Biochemist: The target is a Rieske (2Fe-2S) protein from Cellvibrionaceae, possibly one domain of it: MFHPLEKLHLLHEGYKRAFKVGHLHLLLIQSEGRTFLIENRCPHMDSPLGNGSVRQDIIRCPKHGIEFNLLTGKGSAPGCLAPLKIFTPAYEGNLIGIVL

The starting nanobody, numbered sequentially along its chain, is: DVQLVESGGGLVQAGGSLRLSCAASGFTFSSYWMYWGRQAPGKGREWVSGINPNGNVTAYASSVKGRFTISRDNAKNTLYLQMNNLKPEDTALYYCVKPKYPNSVFFDPGGKFSYWGQGTQVTVSS

Modelled complex:
């Protein structure tokens, strides 16, 4: 089932917004010409990533500074045992979203 | 080098139709979202429409929805915009736009993460 998140033309550079779809916490990111959809939960300590800095293909968790690759989910530190969950966006009409 | 060459513009009366074409070269056309943008006199660049790589997802600005149809022919590396029921407010320089990256749905009017053609003029008289 398609769950819309945002209108395509509103994805400006620097866009970063959190969404909740059921129990799933999502972060939609438009950074340096690329679009990412990730779980809004740092795997290290479960803190939200919405206030994290994004640069290139990297998001930095604001709590402990652990960095994650937005393409692979891989973390930069030994204390990060699980990768960041990365989602493939879905599209319908003018909307970007997720199929669950 | 990325090249985007628009054609098909012209002068048309309100209610009329035009079909724009964009010949693309210098990249794998079928791997990218493509867009039409426009710039009216004295205004900023405006997103008009977008289409995904295989052509089955299309999106439109509210001002053109139901009147304009975006399409692509990946075998000919060509993007199209069919414009029907044209209005004077559609008068603008129309641009073919390619995002810098294949995983981008971002329309970038600043041009830092996008390539813009030279444009084709559409003038709609009342």
């Amino acid at each position: 089932m398609f769950h819309p998140l945002e209108k395509l033309h509103l994805l400006h550079e620097g866009y970063k917004r959190a969404f909740k779809v059921g129990h799933l916490h999502l972060l939609l990111i438009q950074s340096e010409g690329r679009t990412f959809l990730i779980e809004n939960r740092c795997p290290h300590m479960d803190s939200p990533l919405g206030n994290g800095s994004v640069r290139q293909d990297i998001i930095r968790c604001p709590k402990h500074g652990i960095e994650f690759n937005l393409l692979t989910g891989k973390g930069s530190a030994p204390g990060c045992l699980a990768p960041l969950k990365i989602f493939t966006p879905a599209y319908e009409g003018n909307l970007i979203g997720i199929v669950l | 080098d990325v090249q985007l060459v628009e054609s098909g513009g012209g002068l048309v009366q309100a209610g009329g139709s035009l079909r724009l074409s964009c010949a693309a070269s210098g990249f794998t056309f079928s791997s990218y979202w493509m867009y039409w943008g426009r710039q009216a006199p004295g205004k900023g660049r405006e997103w008009v429409s977008g289409i995904n790589p295989n052509g089955n997802v299309t999106a439109y600005a509210s001002s053109v929805k139901g009147r304009f149809t975006i399409s692509r022919d990946n075998a000919k590396n060509t993007l199209y915009l069919q414009m029907n029921n044209l209005k004077p407010e559609d008068t603008a320089l129309y641009y073919c736009v390619k995002p810098k990256y294949p995983n981008s749905v971002f329309f970038d009017p600043g041009g830092k993460f996008s390539y813009w053609g030279q444009g084709t003029q559409v003038t709609v008289s009342s």

Structural biologist: Every structure and outcome here comes from a computer prediction, not an experiment.

Biochemist: What does Trp33Val do in the binder's CDR1?

Structural biologist: Trp33 rests against the target's Leu8 and Tyr91. With valine, the mutant is predicted to bind far worse, and the model finds no reliable placement for it. Valine is probably too small to cover this hydrophobic patch.

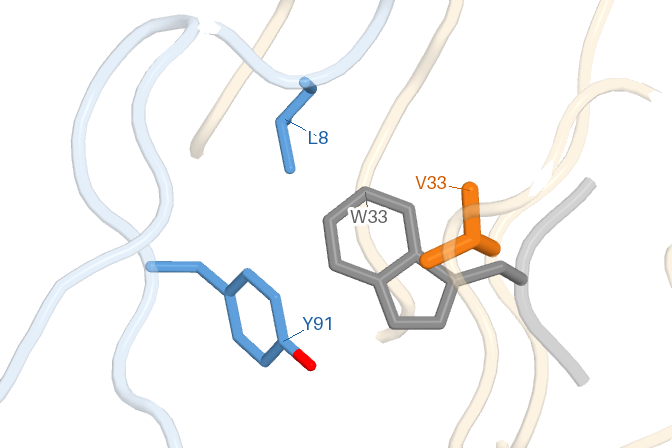
Trp33Val beside target Leu8 and Tyr91, with the old side chain gray, the new one orange and target residues blue. The close-ups each come from a single predicted structure, whose polar contacts are dashed; some don't hold up in repeat predictions, and the text doesn't count them.

Biochemist: And Trp33His?

Structural biologist: This replaces the same contact with Leu8 and Tyr91. The predicted effect is strongly negative, again without a trustworthy complex. A smaller, more polar ring apparently cannot stand in for tryptophan's broad face, so Trp33 stays.

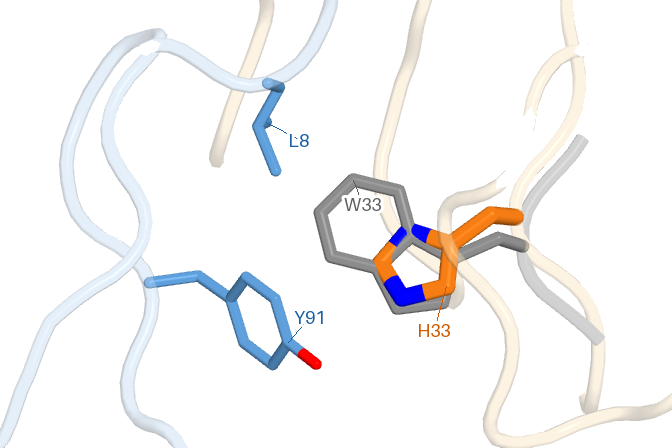
Trp33His with target Leu8 and Tyr91.

Biochemist: What about Phe113Tyr, in CDR3?

Structural biologist: Phe113 lies against the target's Glu13, Glu32 and Gly33. The mutant is predicted to bind better and becomes the parent sequence. Tyrosine touches the same residues. Its hydroxyl may suit these polar, acidic loops, although no new hydrogen bond appears.

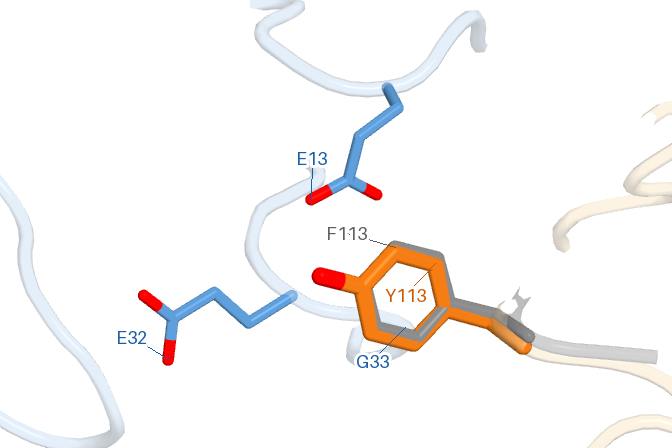
Phe113Tyr with target Glu13, Glu32 and Gly33.

Biochemist: How does Ser104Lys with Phe106Tyr fare?

Structural biologist: In CDR3, Ser104 hydrogen-bonds to the backbone of target Gly33, while Phe106 contacts Leu11, His12, Glu13 and Gln30. By the model, this mutant is much less likely to bind. No dependable structure emerges. A long lysine may not fit where serine meets the backbone, but the pair cannot separate the two effects.

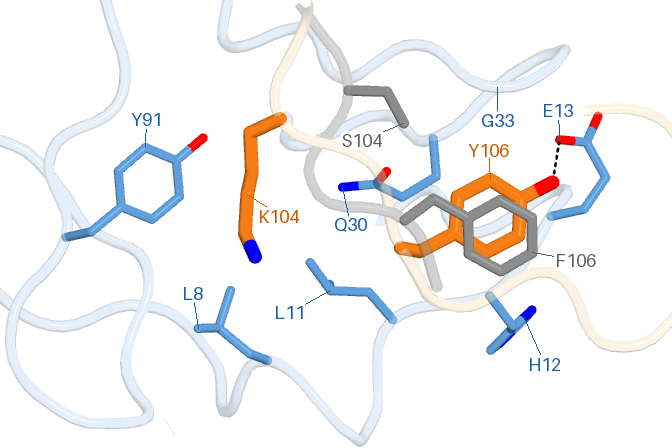
Ser104Lys and Phe106Tyr with target Leu8, Leu11, His12, Glu13, Gln30, Gly33 and Tyr91.

Biochemist: What happens with Asn103Phe?

Structural biologist: This CDR3 asparagine leans on target Arg34 and forms a backbone-to-backbone hydrogen bond with Thr35. The predicted effect is sharply negative, and the binding geometry becomes uncertain. Phenylalanine retains the backbone groups, so its bulk or a change in loop shape may be responsible.

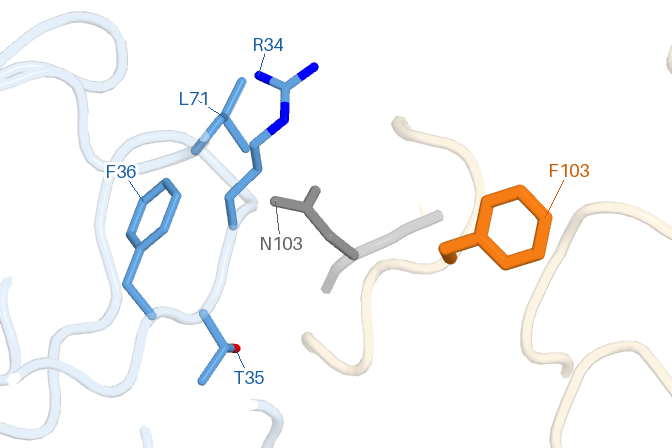
Asn103Phe with target Arg34, Thr35, Phe36 and Leu71.

Biochemist: Suppose Val105Pro is paired with Phe106Tyr.

Structural biologist: Val105, in CDR3, sits against the target's Leu8, Thr35 and Tyr91, and its backbone hydrogen-bonds to Thr35. Phe106 meets Leu11, His12, Glu13 and Gln30. The mutant is predicted to bind far better, and both substitutions enter the parent sequence.

Pro105 keeps valine's packing partners but loses the hydrogen bond. Tyr106 keeps phenylalanine's, adds Gly33 and hydrogen-bonds to the backbone of Glu13. Proline may stiffen the loop while tyrosine anchors it, though neither earns the credit alone. Since Tyr106 is accommodated here, lysine looks the likelier problem in the earlier pair.

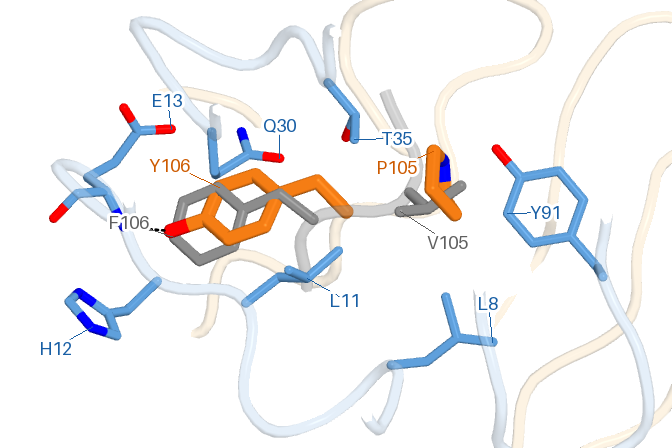
Val105Pro and Phe106Tyr with target Leu8, Leu11, His12, Glu13, Gln30, Thr35 and Tyr91.

Biochemist: In CDR2, what does Val57Ala do?

Structural biologist: Val57 presses against target Tyr91. By the model, the mutant is far less likely to bind. Alanine only grazes the ring, which suggests that valine's extra methyl groups supply important hydrophobic packing.

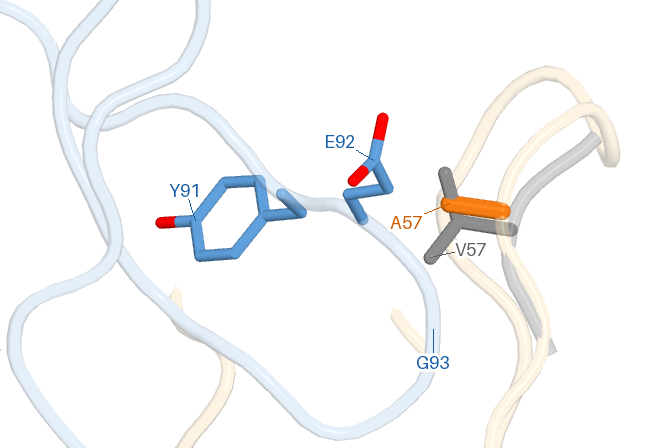
Val57Ala with target Tyr91, Glu92 and Gly93.

Biochemist: What is the prediction for Tyr113Trp?

Structural biologist: The binder's Tyr113 covers target Glu13, Glu32 and Gly33. Predicted binding is essentially unchanged, so the parent sequence keeps tyrosine. Tryptophan reaches the same residues, suggesting that a larger aromatic fits but adds little.

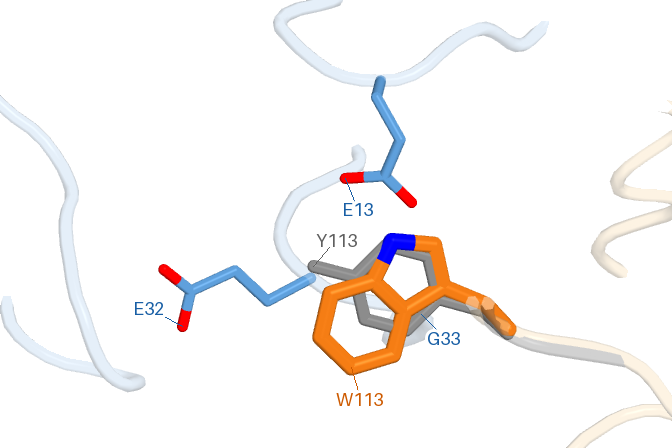
Tyr113Trp with target Glu13, Glu32 and Gly33.

Biochemist: And Tyr113Arg?

Structural biologist: This removes the ring from those same glutamates and glycine. The mutant is predicted to bind much worse, and the model cannot place it convincingly. Although a positive charge might seem to suit two glutamates, aromatic packing appears to matter more.

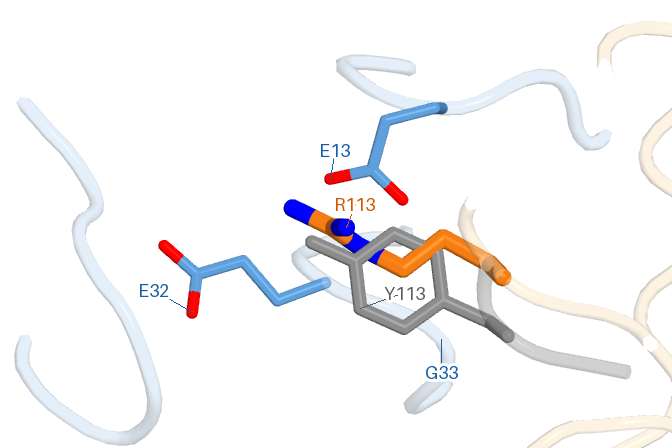
Tyr113Arg with target Glu13, Glu32 and Gly33.

Biochemist: What about Tyr101Phe together with Tyr113Thr?

Structural biologist: Tyr101, in CDR3, lies along target Gly33 and Arg34, and Tyr113 spans Glu13, Glu32 and Gly33. Together the substitutions have a large negative predicted effect.

Phe101 retains its partners, but Thr113 reaches only Glu32. The binder's Ser104 shifts its hydrogen bond from the Gly33 backbone to that of Thr35, and Tyr106 leaves Leu11 and His12. New hydrogen bonds from the Pro105 backbone to Thr35 and from Tyr106 to Glu13 do not compensate. Losing the ring at 113 is a plausible cause, but Phe101 may contribute.

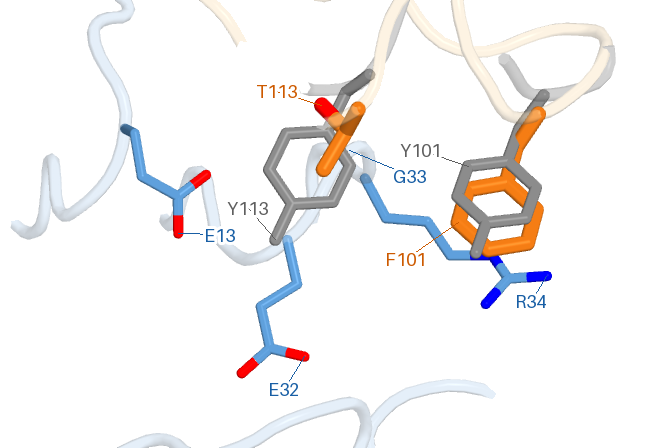
Tyr101Phe and Tyr113Thr with target Glu13, Glu32, Gly33 and Arg34.

Biochemist: How about Tyr106Phe with Tyr113Arg?

Structural biologist: The binder's Tyr106 touches target Leu11, His12, Glu13, Gln30 and Gly33 and bonds to the Glu13 backbone, while Tyr113 covers Glu13, Glu32 and Gly33. The model makes this mutant much less likely to bind.

Phe106 loses the hydrogen bond along with Leu11 and His12, and Arg113 merely brushes the glutamates, although the binder's Ser104 and Pro105 gain hydrogen bonds to Thr35. Arginine alone already carries a heavy predicted penalty, so the cost of removing the hydroxyl at 106 remains unclear.

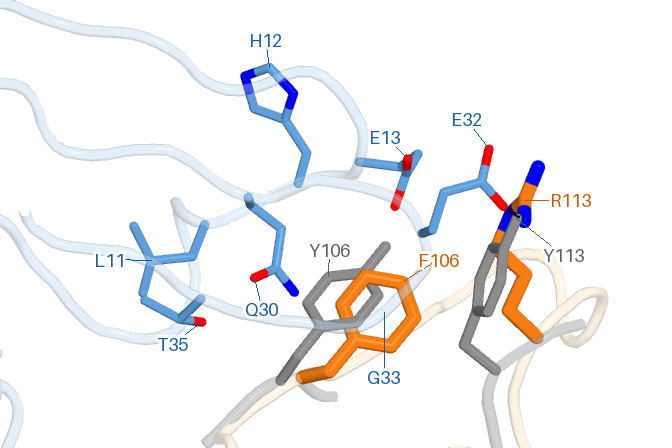
Tyr106Phe and Tyr113Arg with target Leu11, His12, Glu13, Gln30, Glu32, Gly33 and Thr35.

Biochemist: What does Tyr101Ile do?

Structural biologist: Tyr101 rests on target Gly33 and Arg34. The predicted effect is negative. Isoleucine touches both, so the contacts do not explain the loss. A flat ring may lie against glycine and arginine better than a branched chain does.

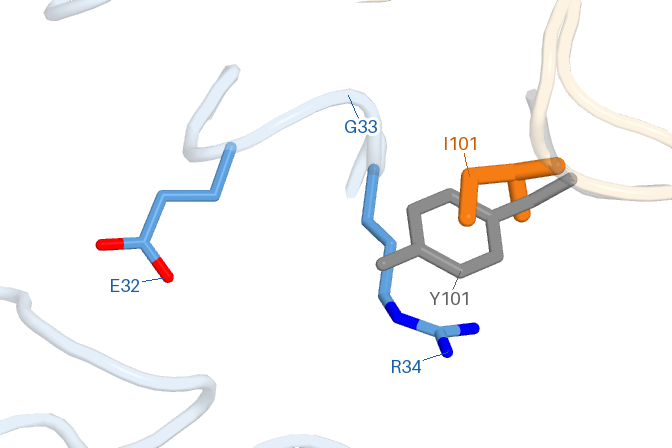
Tyr101Ile with target Glu32, Gly33 and Arg34.

Biochemist: And Ser104Gly?

Structural biologist: Serine supplies the hydrogen bond to the target's Gly33 backbone. With glycine, the nanobody is predicted to bind worse. That bond disappears, and Gly104 only skims Thr35 and Tyr91. The binder's Asn103 gains contacts with Arg34 and Thr35, and Pro105 gains a backbone hydrogen bond to Gln30. However, Pro105 stops packing against Thr35, and Tyr106 loses Leu11 and His12. Serine probably holds the loop in position.

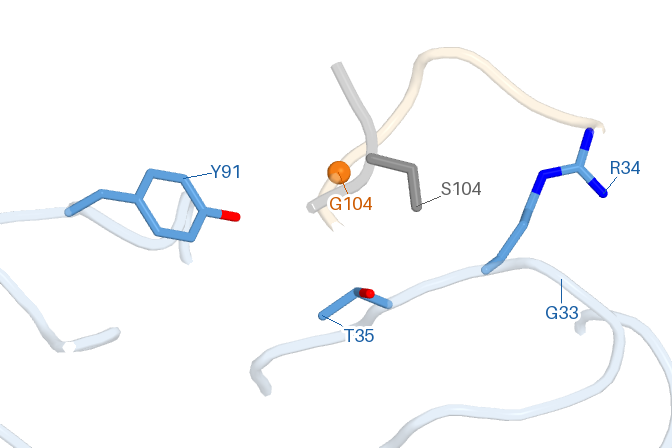
Ser104Gly with target Gly33, Arg34, Thr35 and Tyr91.

Biochemist: What comes of Thr58Phe with Tyr106Asn?

Structural biologist: Thr58, in CDR2, makes only glancing contact with target Gly93 and Asn94. Tyr106 spans Leu11, His12, Glu13, Gln30 and Gly33 and bonds to the Glu13 backbone. The mutant is less likely to bind, by the model.

Phe58 remains peripheral. Asn106 gives up Leu11, His12 and Glu13, instead touching Gln30, Gly33 and Arg34 and hydrogen-bonding to Thr35. Binder Ala59 gains contact with Leu8 and Pro105 bonds to Gln30, but framework Tyr60 loses its backbone hydrogen bond to Asn94. Asparagine's shorter reach may explain the decline, though Phe58 could share in it.

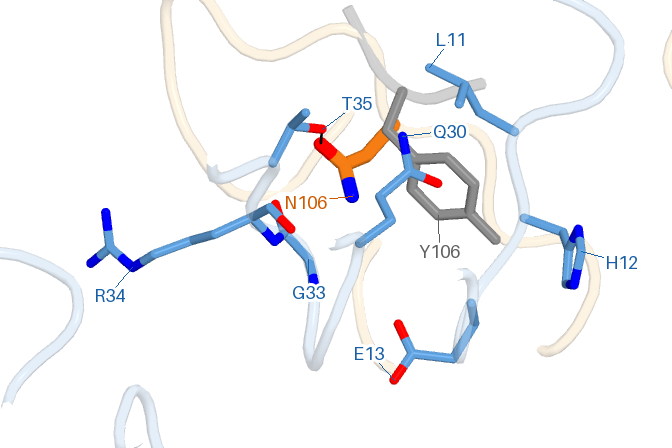
Tyr106Asn with target Leu11, His12, Glu13, Gln30, Gly33, Arg34 and Thr35.

Biochemist: What about Tyr101Met with Tyr113His?

Structural biologist: These tyrosines flank target Gly33, with Tyr101 also against Arg34 and Tyr113 against Glu13 and Glu32. The predicted effect is strongly negative, and no credible complex results. A flexible chain and a smaller ring may grip this loop poorly, but their separate effects are unknown.

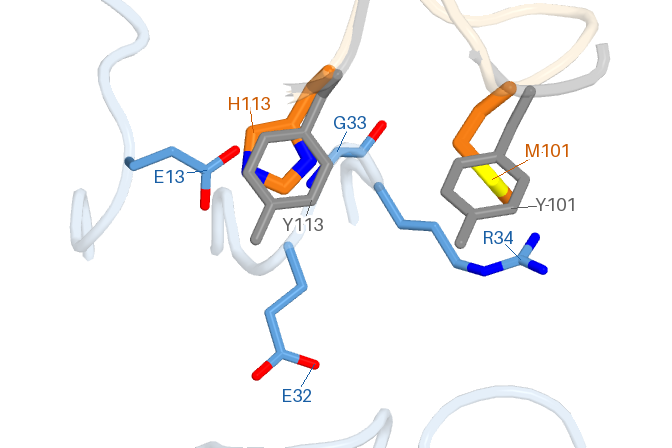
Tyr101Met and Tyr113His, laid onto the parent's pose, with target Glu13, Glu32, Gly33 and Arg34.

Biochemist: And Ala59Thr, in CDR2?

Structural biologist: Ala59 sits against target Asn94. By the model, the mutant is more likely to bind, and it becomes the parent sequence. Threonine has the same partner and no new hydrogen bond, so the reason is uncertain. It may fill the space beside this polar residue more fully.

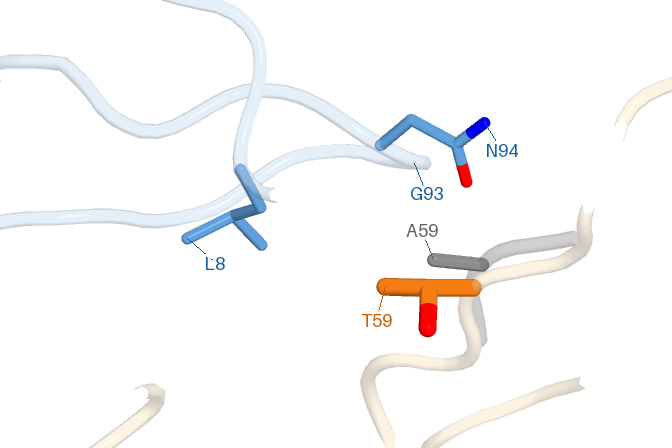
Ala59Thr with target Leu8, Gly93 and Asn94.

Biochemist: Which design is best overall?

Structural biologist: The one carrying Ala59Thr, Val105Pro, Phe106Tyr and Phe113Tyr. It has a confidently modelled interface and is predicted to bind far better than the starting nanobody: DVQLVESGGGLVQAGGSLRLSCAASGFTFSSYWMYWGRQAPGKGREWVSGINPNGNVTTYASSVKGRFTISRDNAKNTLYLQMNNLKPEDTALYYCVKPKYPNSPYFDPGGKYSYWGQGTQVTVSS

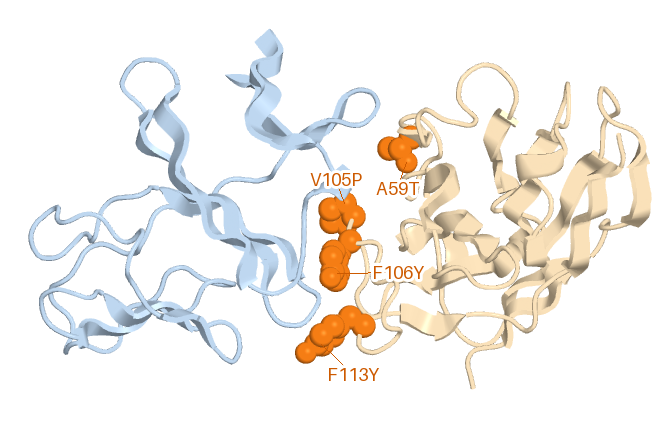
The whole final complex, with the target pale blue, the binder pale orange and side chains that differ from the start as orange spheres.

Biochemist: What does this target want from a binder?

Structural biologist: The predictions favor hydrophobic cover for the target's Leu8 and Tyr91, supplied by the binder's large Trp33, branched Val57 and compact Pro105. Around target Gly33, they favor Tyr101 against Arg34, tyrosine or tryptophan at 113 against Glu13 and Glu32, and a small Ser104 bonding to the backbone. Tyr106, favored together with Pro105, reaches the target's Leu11–Glu13 loop and bonds to its backbone. Thr59 suits target Asn94, while framework Tyr60 bonds to that residue and Trp47 rests on His9, though neither framework position is varied.

The predictions argue against shrinking binder positions 33 or 57, phenylalanine at 103, isoleucine at 101, and glycine or probably lysine at 104. They also disfavor trading the ring at 113 for arginine, even with target glutamates beside it.